The binder covers a largely helical surface of its target, an Arc-like DNA binding domain-containing protein from Rhizobium. Nonpolar and aromatic side chains lie among charged ones on this surface, and the 87-residue minibinder meets them with its strands and two helices.

Target sequence: MTDQSPSRSLDKIIIRLPDGLKERIRRVAEKNDRSVNAELLVLLEKTYPSETIIDEYVRDIADLVKSYPDDQQKELWRSIVDRIKSFSQETS

Starting binder: SPRRFELVRADESPTEVRLTFRDEDGEDSDLVFEIDGGRLREIRMRSPALQDFLRRLFGRPVPPPPSRADRPLARMFRRYFARILRR

Computed backbone of the complex, before any changes:
Amino acid sequence: MTDQSPSRSLDKIIIRLPDGLKERIRRVAEKNDRSVNAELLVLLEKTYPSETIIDEYVRDIADLVKSYPDDQQKELWRSIVDRIKSFSQETS
Amino acid sequence: SPRRFELVRADESPTEVRLTFRDEDGEDSDLVFEIDGGRLREIRMRSPALQDFLRRLFGRPVPPPPSRADRPLARMFRRYFARILRR
């Protein structure tokens, strides 16, 4: 029916936390400048990555490059490629 | 410990940049930029581990899954692009 998934009814799970854990999560989230929900999602996405999210991630990068004037796009994607190549050499 | 990648092949042509990475287990994964007349058409990637690599390279914490176009990752890249295009 709609061409975009509504966000009002996202999947949820309910977990019970041992004493003190919620507050520890809250402190780390504050240190990272994000909500408790966002803090947990970072950990969960890292642990259980989705191919759908992977496609969206690189699609977002490409869409952002395309949002720039044509005469600037080559410099942008070239810089992304070069930085990836340079970083890969540094981690070796 | 973080996964390690080695860039083992970089193939560049007027229509494509293909970067092939090999992980610690000897498994290869490709990151492909499709190019048309100097414009970027698409980026393709099928490896979660390469996603983690890109996140480390370009920045700060992984953003939450976005529900709208106003996404933290896009904001981070805009800042990066501003530095590249600065005059």
């Amino acid at each position: 029916m709609t061409d975009q998934s509504p966000s009002r009814s996202l999947d949820k799970i309910i977990i019970r936390l041992p004493d003190g854990l919620k507050e520890r999560i809250r402190r780390v989230a504050e240190k990272n400048d994000r909500s408790v929900n966002a803090e947990l999602l970072v950990l969960l996405e890292k642990t259980y990555p989705s191919e759908t999210i992977i496609d969206e991630y690189v699609r977002d990068i490409a869409d952002l490059v395309k949002s720039y004037p044509d005469d600037q796009q080559k410099e942008l994607w070239r810089s992304i490629v070069d930085r990836i190549k340079s970083f890969s050499q540094e981690t070796s | 410990s973080p996964r390690r990648f080695e860039l083992v092949r970089a193939d560049e042509s007027p229509t494509e940049v293909r970067l092939t990475f090999r992980d610690e287990d000897g498994e290869d994964s490709d990151l492909v930029f499709e190019i048309d007349g100097g414009r970027l058409r698409e980026i393709r990637m099928r490896s979660p581990a390469l996603q983690d690599f890109l996140r480390r390279l370009f920045g700060r914490p992984v953003p939450p899954p976005p529900s709208r176009a106003d996404r933290p990752l896009a904001r981070m890249f805009r800042r990066y692009f501003a530095r590249i295009l600065r005059r």

All structures and binding outcomes here come from computation, not measurement. Mutations always belong to the binder and are made on the reference, the best design so far.

## Design 1: V17L, L57W

V17, on strand 2, packs against target W77 and V81, and L57, on helix 1, against target R83, I84 and F87. What does enlarging both do?

Result: The design ranks far lower than the start, with no reliable pose. The added bulk may crowd the target helix.

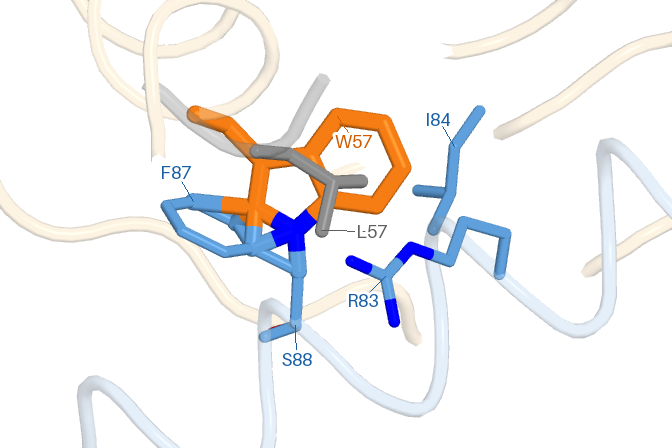
L57W beside target R83, I84, F87 and S88, with the old side chain gray, the new one orange and the target blue. Only one of the repeated predictions is pictured each time, with dashes for its possible hydrogen bonds; a bond that most other predictions lack is treated as absent in the text.

## Design 2: L31V, F53Y, V62T, F81G

L31 grazes target I84, F53 meets target F87 and S88, and V62 has no steady partner. F81, on helix 2, nestles among target L64, V65, Y68, L76 and I80. How do these mutations fare together?

Result: This is a much poorer predicted binder, and its placement is uncertain. Losing the F81 ring plausibly empties a hydrophobic contact, though the other mutations may contribute.

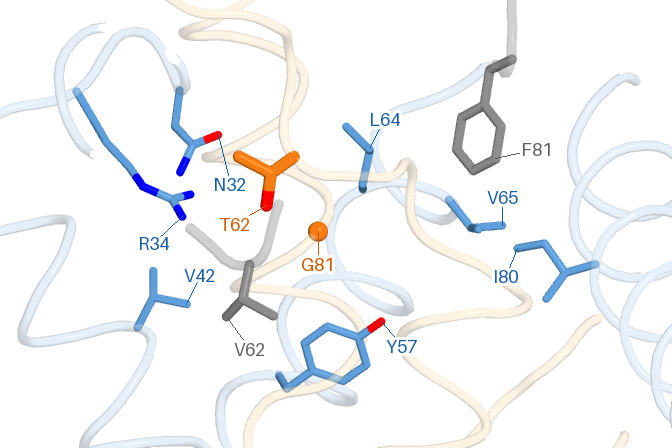
F81G and V62T on the reference pose, with target residues including L64, V65 and I80.

## Design 3: M76L, Y80F

On helix 2, M76 makes no lasting contact, while Y80 hydrogen-bonds to target S79 and leans on target R83. What follows from a leucine at one and a missing hydroxyl at the other?

Result: The design ranks higher and becomes the reference. Neither new residue holds a steady contact, and binder R78 leaves target L64, so the contacts do not explain the gain.

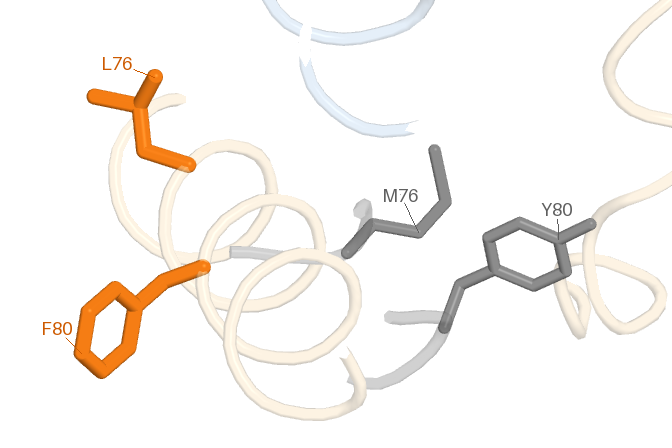
Y80F and M76L, with the old binder laid onto the new pose.

## Design 4: E27A, P48R

E27 has no regular partner, and P48, on helix 1, rests on target P49 and I54. Does a more positive binder rank differently?

Result: The ranking hardly moves, and the reference stays. The pose shifts, with neither new residue engaging the target, suggesting that the proline's packing is dispensable.

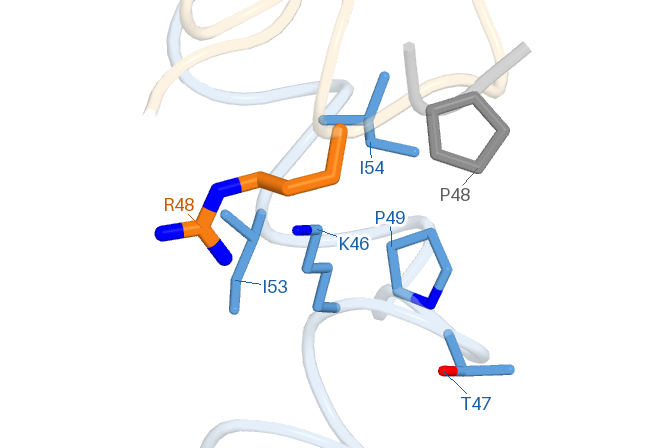
P48R with target P49, I53 and I54.

## Design 5: L57A, P72L

L57 touches target I84 and F87 and has a backbone hydrogen bond with target R83, while P72 lacks steady contacts. What happens when one shrinks and the other grows?

Result: A far poorer predicted binder emerges, without a dependable pose. Alanine may be too short to cover this nonpolar patch, although P72L could also matter.

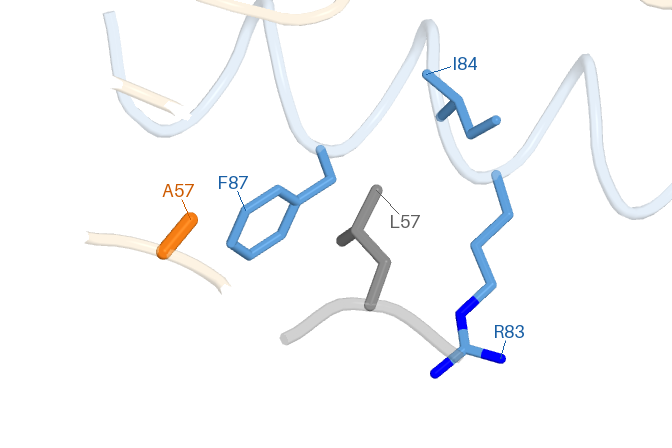
L57A on the reference pose, beside target R83, I84 and F87.

## Design 6: P48R, I84V

P48 lies against target P49 and I54, and binder I84 now has no stable partner. How does arginine fare alongside a trim to helix 2?

Result: It ranks about level with the reference, which stands. In a shifted pose, R48 forms a salt bridge with target D55, apparently for little net benefit.

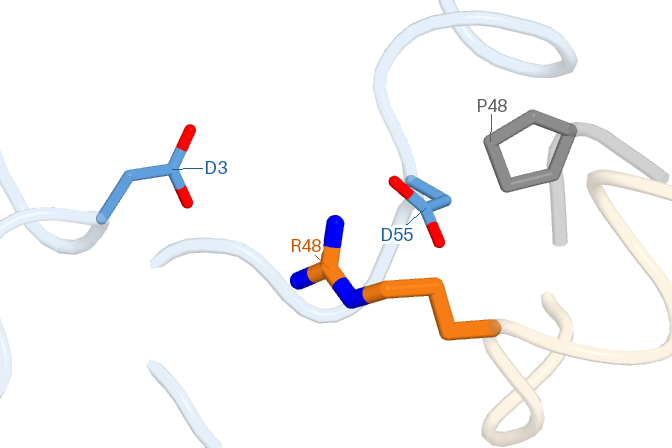
P48R in the new pose, with target D3 and D55.

## Design 7: G38D, S47D, P48R, I84V

G38 has a backbone hydrogen bond with target W77, and S47 has no lasting contact. What if both loop residues become aspartate alongside the previous pair of mutations?

Result: This is a better predicted binder, and all four mutations carry forward. The pose shifts, and D38 keeps the bond while adding packing and a backbone hydrogen bond with target K74, whose charge may suit it. Since the other pair was neutral, one or both aspartates probably make the difference.

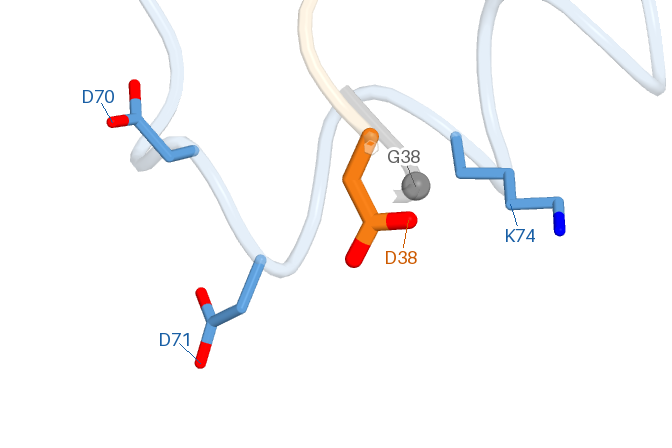
G38D with target D70, D71 and K74.

## Design 8: R41V, R46W, L54V, R55D

On strand 4, R41 has a backbone hydrogen bond with target K66, and R46 meets target P49 and S50. L54 and R55 skim target Y57. What comes of replacing three arginines and shortening a leucine?

Result: The design ranks much lower. V41 keeps the bond, W46 retains only target P49, V54 grazes target I84, and D55 lacks a partner. The pose shifts and binder F58 loses target I84, so disturbed helix 1 packing may be responsible.

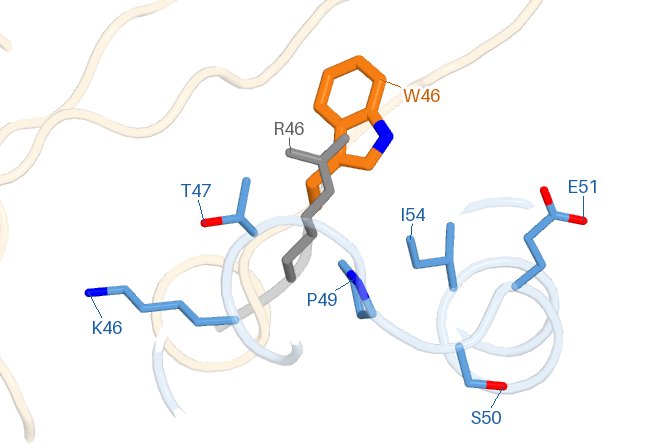
R46W with target P49, S50 and E51.

## Design 9: E12K, F77I

E12, on strand 1, forms a salt bridge with target R78, and F77 packs against target S79 and I80. What do a charge reversal and a smaller hydrophobe bring?

Result: They give a far poorer predicted binder with no settled pose. Lysine may repel target R78, and isoleucine may pack less fully than the ring.

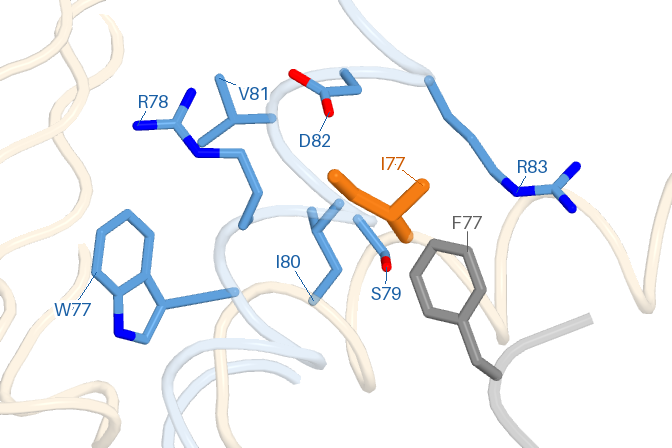
F77I on the reference pose, near target S79, I80 and R83.

## Design 10: L7I, R44K, R48K, L85E

L7 lies on target K85 and S88, R44 brushes target E51, R48 brushes target I54, and L85 has no steady partner. How do three conservative swaps and a new acid compare?

Result: The rank is essentially unchanged, so none is kept. I7 adds target I84 and K48 still brushes target I54, while K44 and E85 hold no contact. Binder E42 loses its salt bridge with target K66, so gains and losses may cancel.

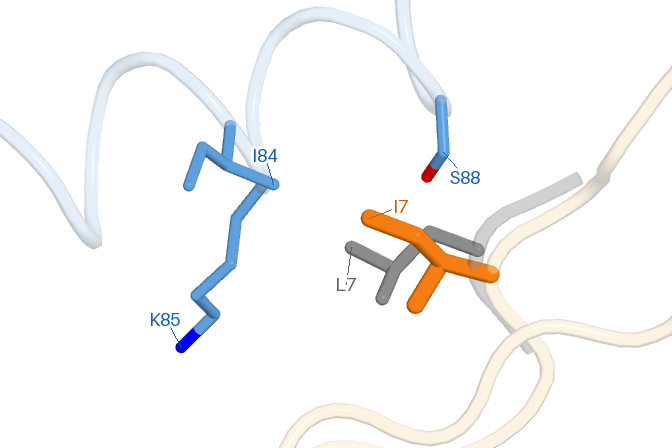
L7I in the new pose, with target I84, K85 and S88.

## Design 11: L40P, L54R

L40, on strand 4, sits among target A62, V65 and W77, with a backbone hydrogen bond to target Q73. L54 just reaches target Y57. What do proline and arginine do here?

Result: The design ranks far lower and cannot be placed confidently. Proline, lacking an amide hydrogen, may distort the strand and its packing, while arginine may disturb helix 1.

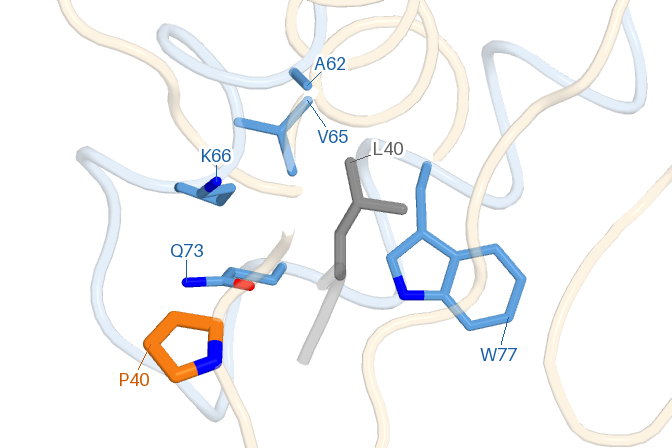
L40P on the reference pose, with target A62, V65, Q73 and W77.

## Design 12: L40A, R55E

Suppose L40 becomes alanine in that same site, while R55, lightly touching target Y57, reverses charge. What then?

Result: This is a much poorer predicted binder, with no reliable pose. Alanine can still form backbone bonds, so both L40 variants suggest that the leucine side chain matters, though neither isolates it.

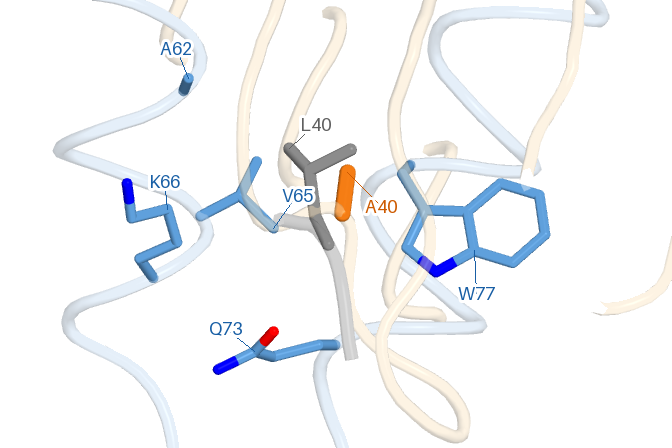
L40A on the reference pose, with target A62, V65 and W77.

## Design 13: F33Q, L57Y

F33, on strand 3, covers target I80 and V81, and L57 meets target F87. How are polar groups received here?

Result: The pair ranks far lower, leaving the pose uncertain. Glutamine probably suits the nonpolar patch poorly, and tyrosine may not fit leucine's space.

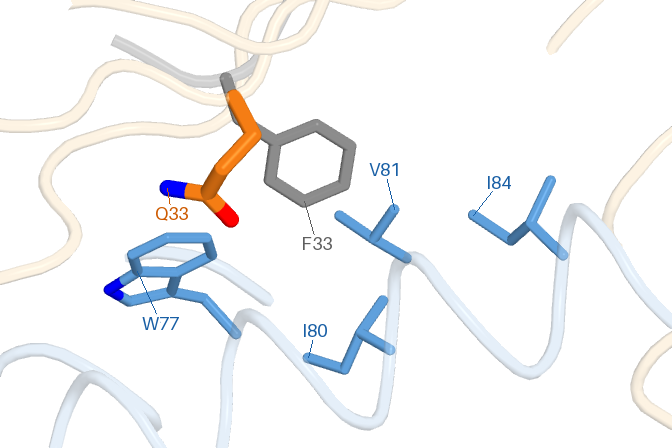
F33Q on the reference pose, with target W77, I80, V81 and I84.

## Design 14: R39H, G59W, F77K, F81A

R39 lies against target D70 and Q73, and G59 has a backbone hydrogen bond with target Y57. F77 touches target S79 and I80, and F81 target I61 and I80. Where does changing all four lead?

Result: Predicted binding is much poorer, and the pose moves. H39 keeps its partners and hydrogen-bonds to target D70, W59 loses contact, K77 meets target L64, and A81 grazes target Y68. Removing both helix 2 rings is a plausible cause.

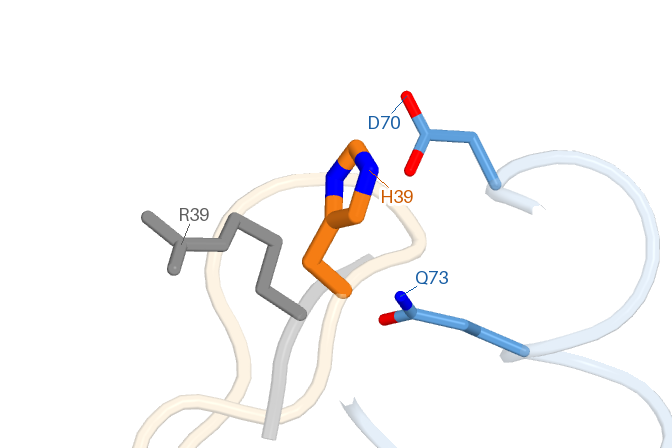
R39H with target D70 and Q73.

## Design 15: F33Y, F58W

F33 rests on target I80 and V81, and F58 on target I84. What if both stay aromatic but grow?

Result: The design ranks much lower, without a trustworthy pose. These sites may lack room for extra bulk or partners for polar atoms.

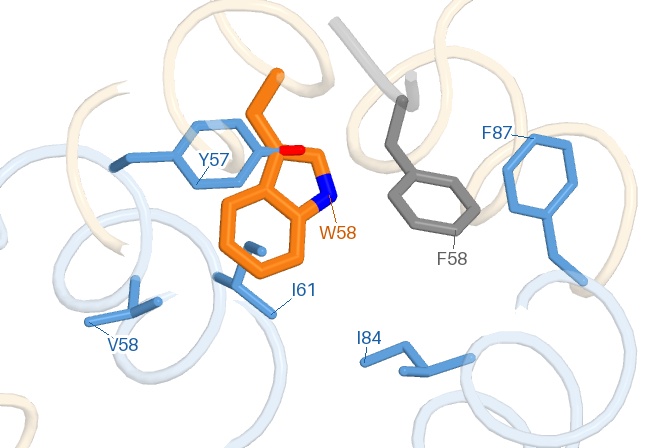
F58W on the reference pose, with target Y57, I61 and I84.

## Design 16: F53W, R56Y

Neither F53 nor R56, both on helix 1, steadily contacts the target in the reference. What do tryptophan and tyrosine change?

Result: The design ranks higher and becomes the reference. In a shifted pose, W53 packs against target I84, F87 and S88, and Y56 against target F87. Together the rings probably bury more nonpolar surface.

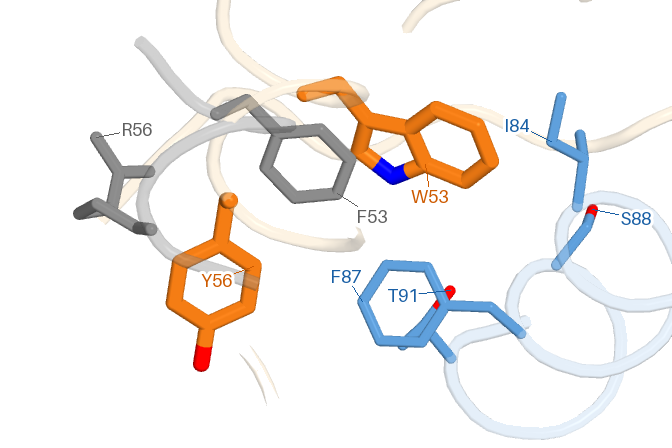
F53W and R56Y with target I84, F87, S88 and T91.

## What the predictions favor

Design 16 is the best overall, a far better predicted binder than the start, with a confidently modelled interface. It carries G38D, S47D, P48R, F53W, R56Y, M76L, Y80F and I84V.

Final sequence: SPRRFELVRADESPTEVRLTFRDEDGEDSDLVFEIDGDRLREIRMRDRALQDWLRYLFGRPVPPPPSRADRPLARLFRRFFARVLRR

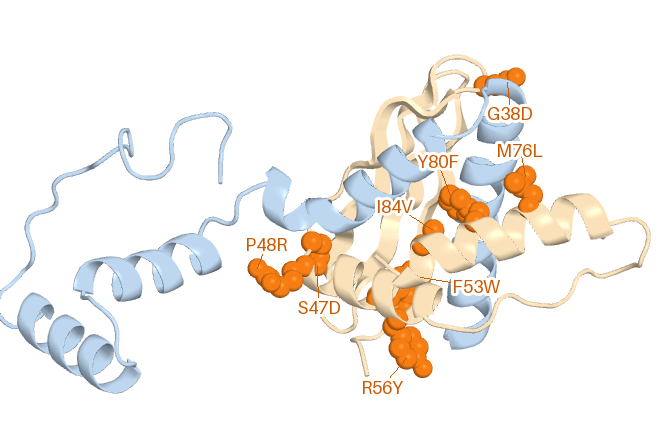
The final complex, with the target pale blue, the binder pale orange and the mutated side chains as orange spheres.

The predictions favor closely fitted hydrophobic side chains at the center: binder F33 on target I80 and V81, L40 on target A62, V65 and W77, and L57 and F58 around target I84. Broad rings at binder positions 53 and 56 suit the area around target F87. In the final model, binder L76, F77, F80 and F81 add packing across target Y68, L76 and I80.

Around this center, the favored design has acids near the target's basic residues: E12 by target R78 and K85, D38 by target K74, and E42 by target K66. Binder position 48 appears tolerant.

Because the mutations came in groups, individual blame remains an inference. The predictions nonetheless discourage shrinking L40, resizing L57, adding polarity at F33, enlarging F58, reversing the charge of E12, or removing the rings of F77 and F81.